# Mutations in a minibinder against a DUF4326 domain-containing protein

The target is a DUF4326 domain-containing protein from Alteripontixanthobacter maritimus.

Target sequence: MTDKQINTRPVRVQLSRKKGWRLPPNTASVARPHKWGNPFVLEWNERLRRFQVIRGGLVLHQCKDRFEAAHFAVSGFDNEIVGNLPVEELRGKNLACWCRLDQPCHADVLLELANPTPSIKAHGGAL

Starting binder sequence: QKRSEERKMRRKSYLKRSLESLEEVAKELVEELAKKRKEEEEEEEEEDEDEEEKEEKKKKNKEDIKDLERQIKMLIILYARYLQEYKEIARELQ

This is the structural model for those sequences.
Amino acid sequence: MTDKQINTRPVRVQLSRKKGWRLPPNTASVARPHKWGNPFVLEWNERLRRFQVIRGGLVLHQCKDRFEAAHFAVSGFDNEIVGNLPVEELRGKNLACWCRLDQPCHADVLLELANPTPSIKAHGGAL
Amino acid sequence: QKRSEERKMRRKSYLKRSLESLEEVAKELVEELAKKRKEEEEEEEEEDEDEEEKEEKKKKNKEDIKDLERQIKMLIILYARYLQEYKEIARELQ
């Protein structure tokens, strides 16, 4: 009864521009400018030597490194954006974005929300 | 219940961190605006041999000032909204 289909959860995929690369089957891009894209963008400001997190032309955070800025951008997506998206449309699909797999990415938020973990009796009783 | 309070606590933490970041950004935007306004005064007094380049710098500086003013205005509006929500959540968690 427990077969391998139960263990196959959708995953993040990194988009590539290499010649010959193609999007895998059952995979949707969530990179900008798709409606799934993260409107919190990262920009390096050379004069300030800071990574800025920007949305709608407004600087919201200034960070010393890109990893911290990416965390803030994903946090903003999670707290301000994703609740307004029809994430159920992404259920069962791998999600692709340009972000390196070892970096924070809004695709992780979308994967989690689109594919909720079945009721785990991990006790449960969590109340 | 308990999960509802945990969500409120996480939202409160996000808002507090965001407020702190917006305060830092606001200070830097105000400093940059002051710098650009001072540059505008100096451009009027500057001995510049290239009048076309001078006029283009003047136009760009004016555009930069307007953009900084817009950013500060929008940041103040966002800050006020976040602060109000933060205070409301803090009250609800008492």

All structures and effects described here come from a structural model and are plausible predictions, unverified by experiment.

1. From what the model says, the binder mutations Leu22Met, Glu24Lys and Arg70Trp together likely enhance binding over the starting design. In the binder's second helix, Trp70 lies against target Gly57, which arginine only grazed; a glycine leaves room for a flat ring to approach the backbone. Binder Gln71 gains hydrogen bonds to the backbone of target Gly57 and Val59. In the first helix, Met22 touches target Leu60 more lightly than leucine did, position 24 still has no steady partner, and binder Ser21 takes over from Arg17 against target Phe72. No single mutation can be credited, and all three pass into the reference, the best design so far.

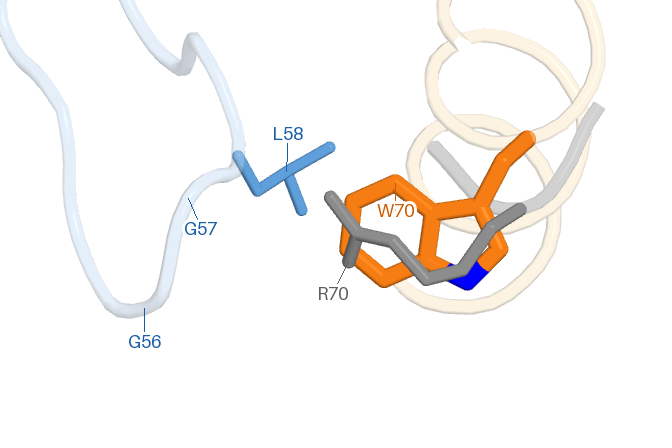
Arg70Trp beside target Gly56, Gly57 and Leu58, with the old side chain in gray, the new one in orange and target residues in blue. The close-ups each come from a single predicted structure, whose polar contacts are dashed; the discussion ignores those that don't recur across predictions.

2. The Leu75Phe variant is predicted to bind less strongly than the reference. Leucine, in the second helix, lightly touches the target strand at Leu58, Val59 and Leu60. Phenylalanine rests on Leu58, but binder Gln71 loses both backbone hydrogen bonds, so the larger ring may hinder its neighbor's approach to the strand. Leu75 stays.

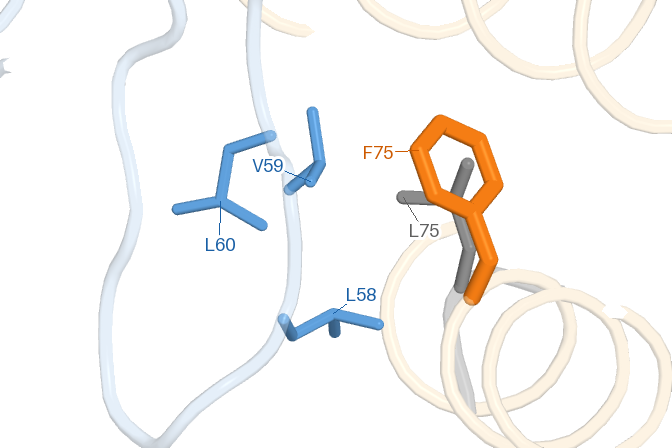
Leu75Phe with target Leu58, Val59 and Leu60.

3. The modeled complex suggests that Met22Glu, Glu39Asp and Tyr82Glu together greatly loosen binding. Binder Tyr82, in the second helix, hydrogen-bonds to target Glu80, whereas glutamate sets one negative charge beside another. Glu22 brings a charge to the edge of target Leu60 and His61, position 39 has no steady contact in either form, and binder Gln71 loses its backbone bonds. Repulsion is a plausible cause, though the three effects cannot be separated. None of the mutations is kept.

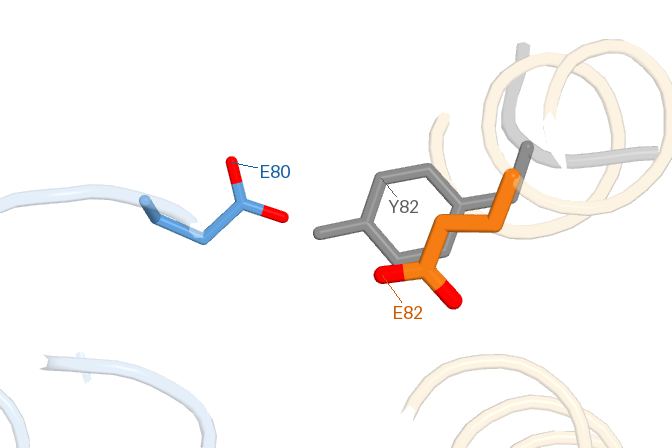
Tyr82Glu with target Glu80.

4. Next comes Val25Ser, which is predicted to help binding. Valine, in the first helix, presses on target Val59, His61 and Gln62, while the smaller serine only brushes this stretch. Contacts form elsewhere: binder Glu32 meets target Leu48, binder Lys36 meets target Arg47, and binder Leu75 settles on target Leu60. Removing a branched side chain may let both helices seat more closely. This variant becomes the reference.

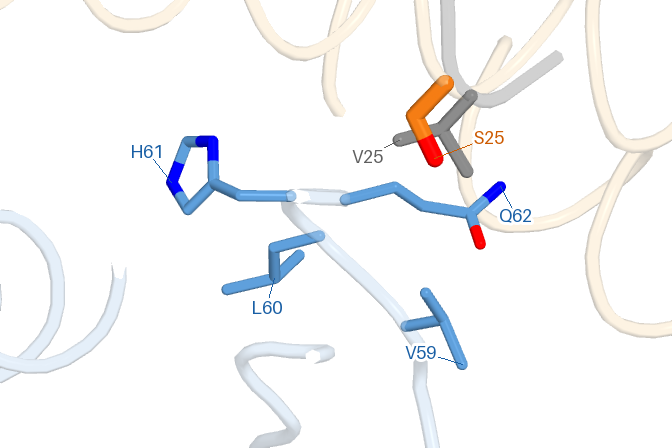
Val25Ser with target Val59, Leu60, His61 and Gln62.

5. With Ile76Lys, computed binding is about equal to that of the reference. Neither side chain at this second-helix position makes lasting contact with the target, which presumably explains why a charge is tolerated. The hydrogen bond from binder Glu28 to target Gln62 disappears at no evident cost. Ile76 is retained.

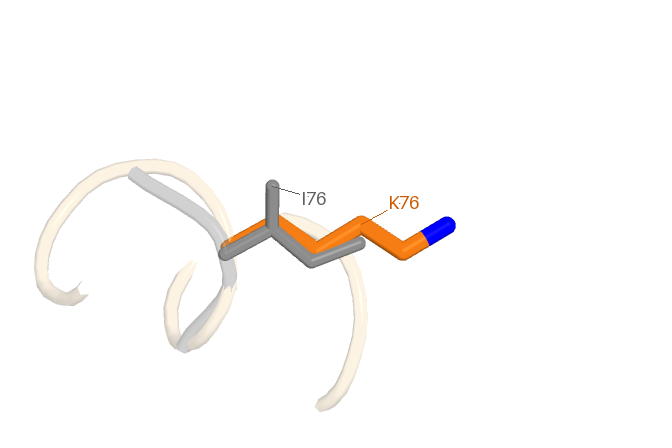
Ile76Lys, with no target residue near enough to be drawn.

6. Lys35Asn is expected to leave binding essentially unchanged. Both residues, in the first helix, merely skim target Arg47 in its loop. The contact seems too marginal for removal of the positive charge to matter, and the reference keeps Lys35.

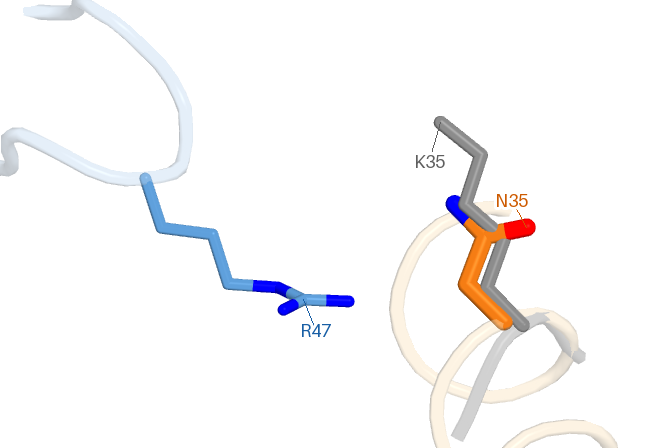
Lys35Asn with target Arg47.

7. According to the model, Tyr14Thr likely diminishes binding sharply. The tyrosine reaches from the first helix across a target helix, covering Ser75, Gly76, Asn79 and Glu80 and hydrogen-bonding to Glu80. Threonine only grazes Ser75 and Asn79. Binder Arg11 also loses its bonds to target Asn79 and Glu80, and binder Glu28 its bond to target Gln62. New contacts, including a salt bridge from binder Arg7 to target Asp78, do not compensate. The site appears to need the ring's breadth and reach, and Tyr14 stays.

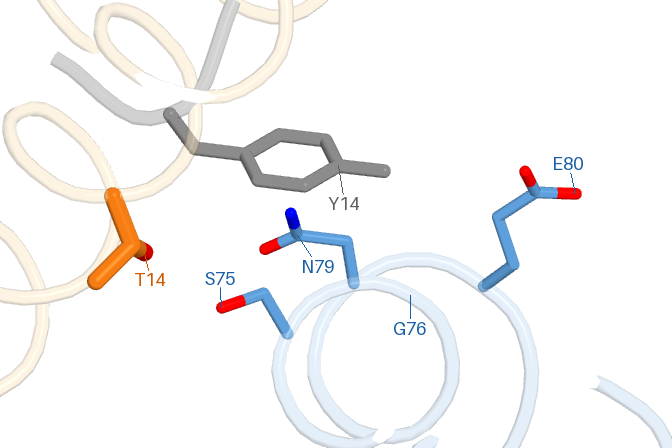
Tyr14Thr with target Ser75, Gly76, Asn79 and Glu80.

8. The Leu75His variant is expected to bind more weakly. Histidine preserves leucine's contact with target Leu60 and adds a hydrogen bond to the backbone of target Val59, while binder Glu39 loses a salt bridge to target Arg47. The extra bond may not repay the cost of placing a polar ring against a nonpolar side chain. As with phenylalanine, a ring seems to fit less well than leucine, which is retained.

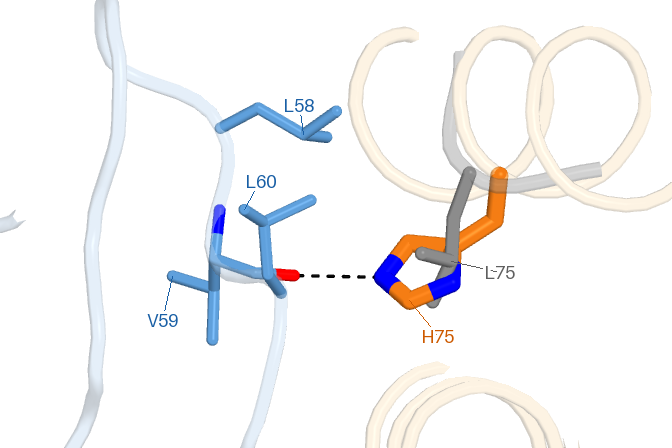
Leu75His with target Leu58, Val59 and Leu60.

9. The modeling suggests that Met22Leu, Ser25Asp and Met74Gln together loosen binding severely. In the reference, binder Met22 and Ser25 lightly touch the target strand around Leu60 and His61, and binder Met74, in the second helix, rests on target Leu58. The variant cannot be placed on the target with confidence, so its contacts are unknown. Since Leu22 was compatible with the starting complex, suspicion falls more on the new charge at 25 or the polar amide at 74, but neither is tested alone. The set is discarded.

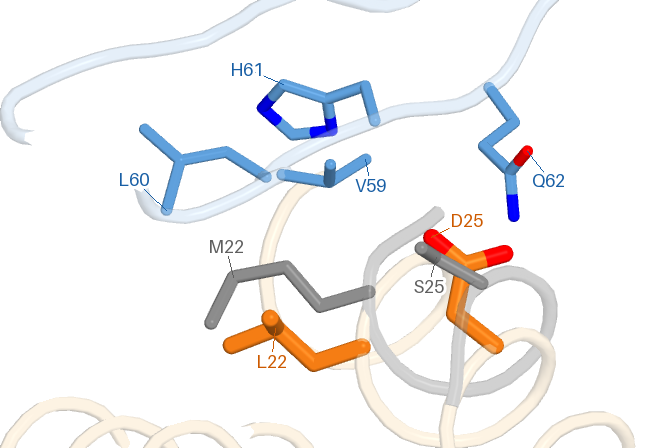
Ser25Asp and Met22Leu with target Val59, Leu60, His61 and Gln62.

10. Consider Arg11Tyr, which makes no appreciable difference to predicted binding. Arginine, early in the first helix, hydrogen-bonds to the backbone of target Asn79 and forms a salt bridge with target Glu80. Tyrosine gives up both and leans on Asn79. Meanwhile binder Arg7 and Arg10 form salt bridges with target Asp78, and Arg7 also bonds to its backbone, which may offset the loss. The reference keeps Arg11.

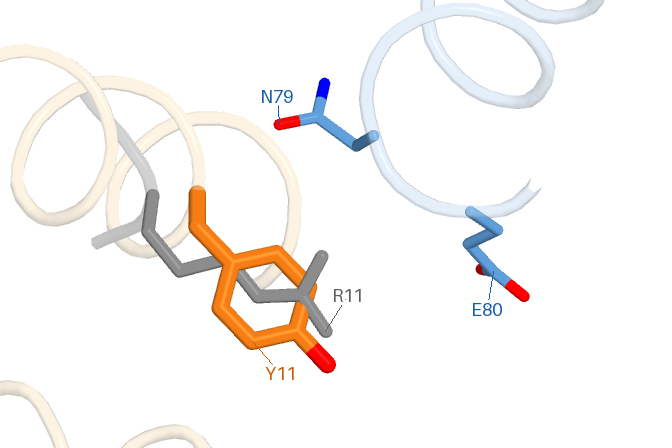
Arg11Tyr with target Asn79 and Glu80.

11. With Gln71Asn, computed binding is better than that of the reference. Glutamine, in the second helix, lies against target Leu58 and Val59 and hydrogen-bonds to the backbone of Gly57 and Val59. Asparagine, one methylene shorter, keeps all of this except the Gly57 bond. The contacts alone do not explain the gain, although a shorter side chain may give up less freedom on binding. Asn71 enters the reference.

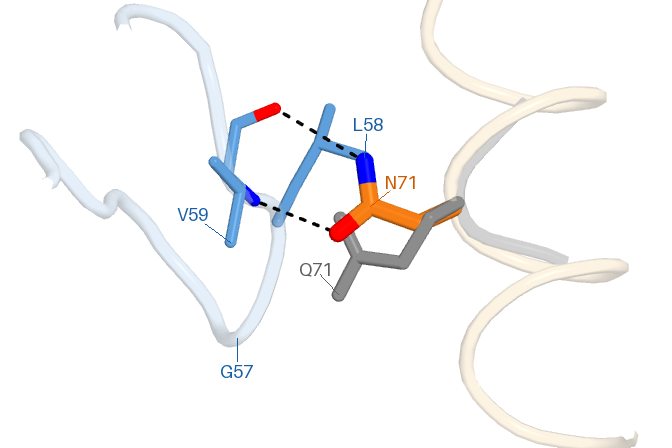
Gln71Asn with target Gly57, Leu58 and Val59.

12. Met22Ser is predicted to weaken binding greatly. In the current reference, methionine rests on target His61, whereas serine finds no steady partner and the binder shifts. Binder Ser21 loses its packing against His61, and binder Arg11 its bond to target Asn79. Fresh contacts, such as binder Arg17 against target Phe72, do not make up the difference. A sizable nonpolar side chain seems to hold the first helix in place here, and Met22 stays.

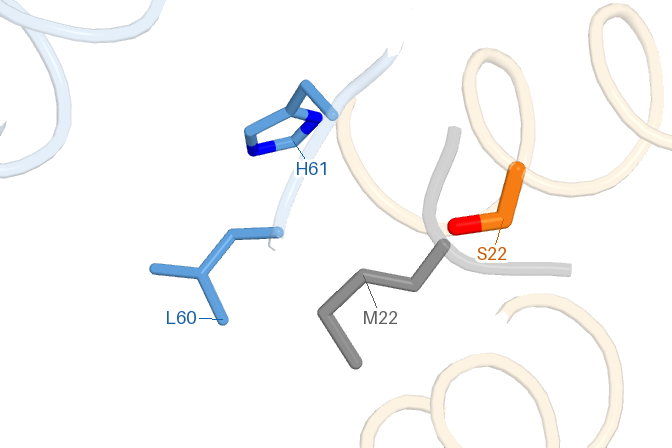
Met22Ser with target Leu60 and His61.

13. From what the model says, Arg91Ala likely has no effect on binding. The position lies near the end of the second helix, and neither residue engages the target, so the long charged side chain seems dispensable for recognition. The reference is unchanged.

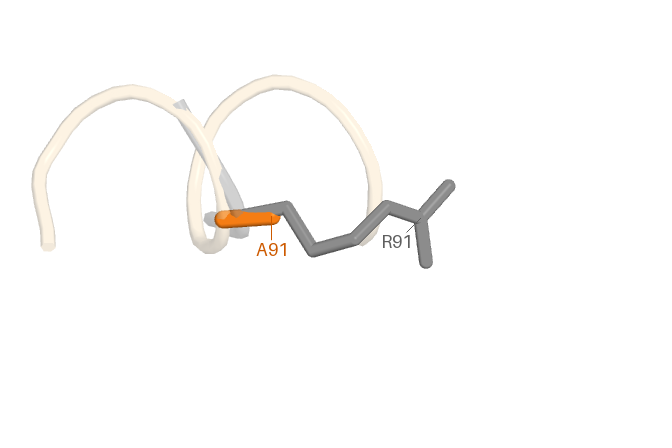
Arg91Ala, with no target residue within drawing range.

14. The Ser21Val variant is predicted to bind far less strongly. Serine, in the first helix, fits against target His61 and Phe72 and hydrogen-bonds to His61. With valine the model finds no reliable arrangement of the complex. Valine lacks the hydroxyl and adds a branch, so lost bonding, crowding or both may be responsible. Ser21 is retained.

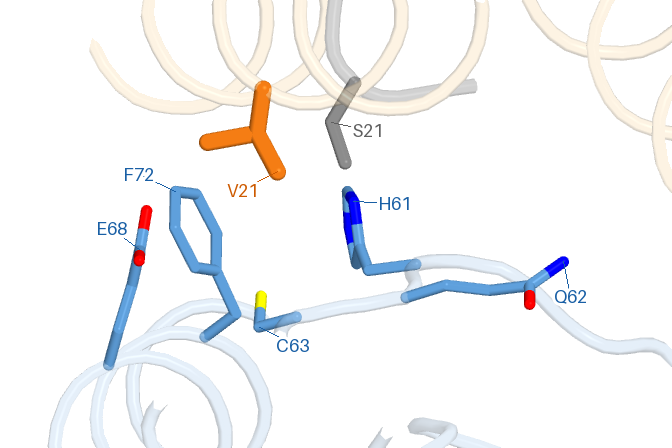
Ser21Val with target His61, Gln62, Cys63, Glu68 and Phe72.

15. The modeled complex suggests that Lys36Leu leaves binding about where it was. Lysine, in the first helix, lies against target Arg47, which also brings two positive charges together. Leucine removes the repulsion but keeps only a faint contact, and the two changes may cancel. Lys36 stays.

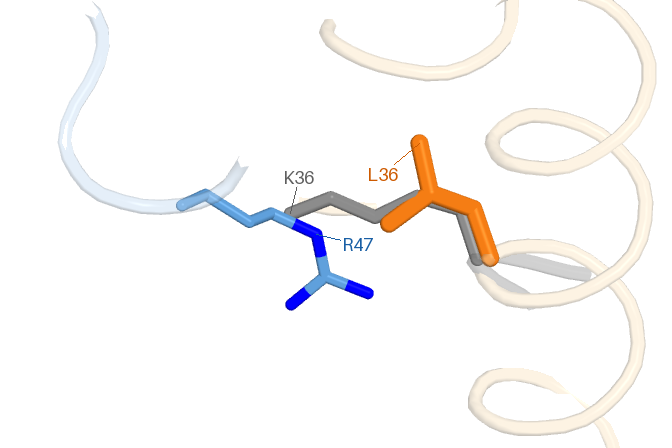
Lys36Leu with target Arg47.

16. Next is Lys24Arg, for which the model predicts no real change in binding. Lysine, in the first helix, now hydrogen-bonds to the backbone of target Gln62 but sits near the like charge of target Arg50. Arginine makes no persistent contact, so a favorable and an unfavorable interaction apparently vanish together. The reference keeps Lys24.

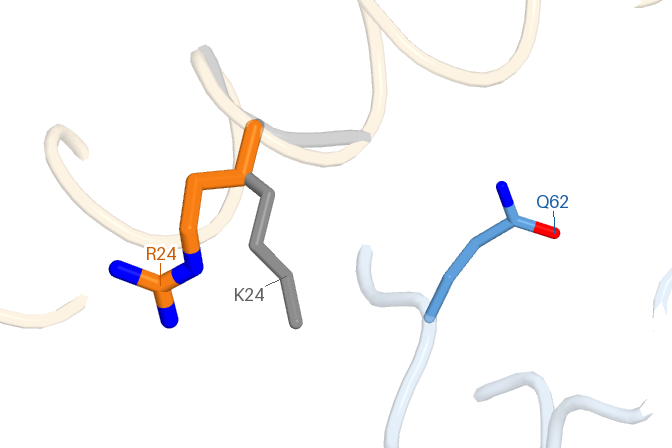
Lys24Arg with target Gln62.

17. With Met74Ser, computed binding is worse than that of the reference. Methionine covers target Leu58, whereas serine hydrogen-bonds to the backbone of target Val59, and the binder moves. Binder Ser25 and Leu29 meet target Gln62, and binder Glu32 pairs with target Arg50, but the Arg11 salt bridge to target Glu80 and the Ser21 packing on target His61 are lost. Polar bonding seems a poor substitute for nonpolar cover of Leu58, and Met74 stays.

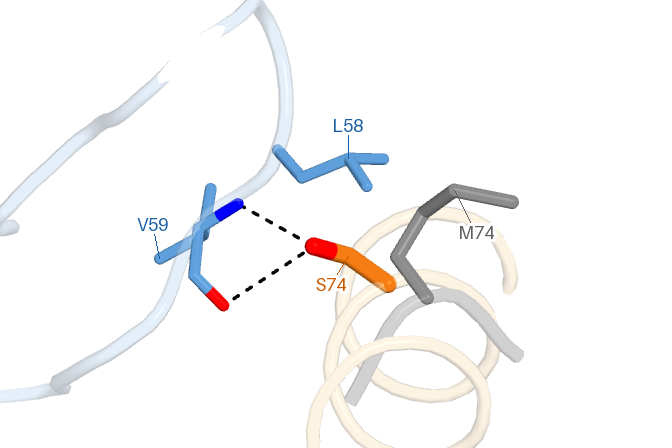
Met74Ser with target Leu58 and Val59, the old binder superimposed on the new pose.

18. Arg17His is expected to leave binding much the same. Arginine, in the first helix, only brushes target Phe72 and Ser75, and histidine retains a light touch on Phe72. The position appears peripheral, with little to gain or lose in this exchange. Arg17 is retained.

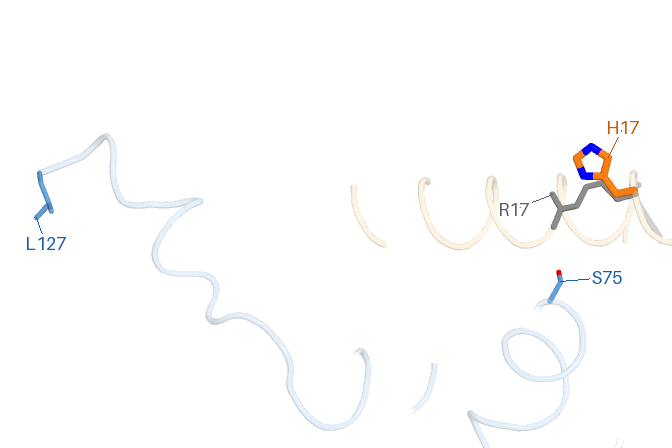
Arg17His with target Ser75 and Leu127.

19. According to the model, Leu75Gly likely diminishes binding. Glycine has no side chain to replace leucine's contact with target Leu60, and it also tends to destabilize helices. The binder shifts, gaining a salt bridge from its Glu63 to target Arg47 among other contacts, while its Arg11 bond to target Asn79 and its Ser21 packing on target His61 are lost. Taken with the phenylalanine and histidine variants, this suggests a site suited to a medium-sized aliphatic group. Leu75 stays.

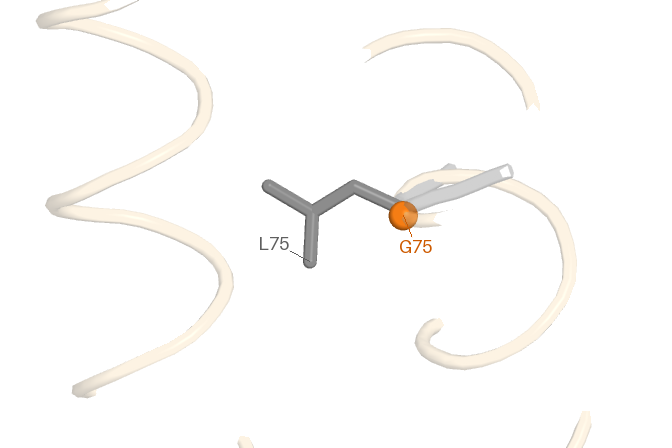
Leu75Gly, with the old binder superimposed on the new pose and no target residue close enough to draw.

The best design overall is variant 11, which carries Leu22Met, Glu24Lys, Val25Ser, Arg70Trp and Gln71Asn. It is predicted to bind far better than the starting design, and its interface is modeled with confidence.

Final binder sequence: QKRSEERKMRRKSYLKRSLESMEKSAKELVEELAKKRKEEEEEEEEEDEDEEEKEEKKKKNKEDIKDLEWNIKMLIILYARYLQEYKEIARELQ

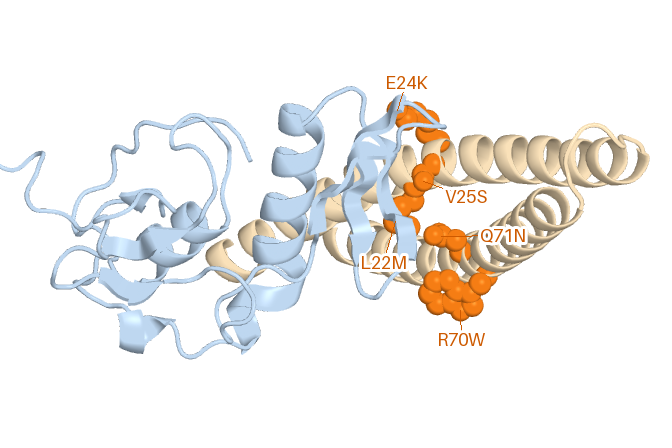
The whole final complex, with the target in pale blue, the binder in pale orange and side chains that differ from the start as orange spheres.

Along the target's Gly57 to Gln62 segment, the predictions favor nonpolar cover combined with small polar residues. Binder Met22 rests on target His61, Met74 on target Leu58 and Leu75 on target Leu60. Binder Trp70 covers target Gly57 and Leu58, although its own contribution is never isolated. Among these, binder Ser21 hydrogen-bonds to target His61, while Ser25 and Asn71 bond to the backbone of target Leu60 and Val59, respectively. On the target helix bearing Ser75 to Glu80, the predictions favor a broad aromatic residue with a hydroxyl, binder Tyr14, with Tyr82 offering a second hydrogen bond to target Glu80.

The charged rim appears more forgiving. Binder Glu28, Glu32 and Glu39 complement target Arg50 and Arg47, and the substitutions tried at binder positions 11, 17, 35 and 36, like Lys24Arg and those away from the interface at 76 and 91, have little predicted effect.

The predictions argue against shrinking binder residues 14, 22, 74 or 75, against valine in place of serine at 21 or 25, and against phenylalanine or histidine at 75. Acidic residues at 22, 25 or 82 also merit caution, though that evidence comes only from combined mutations.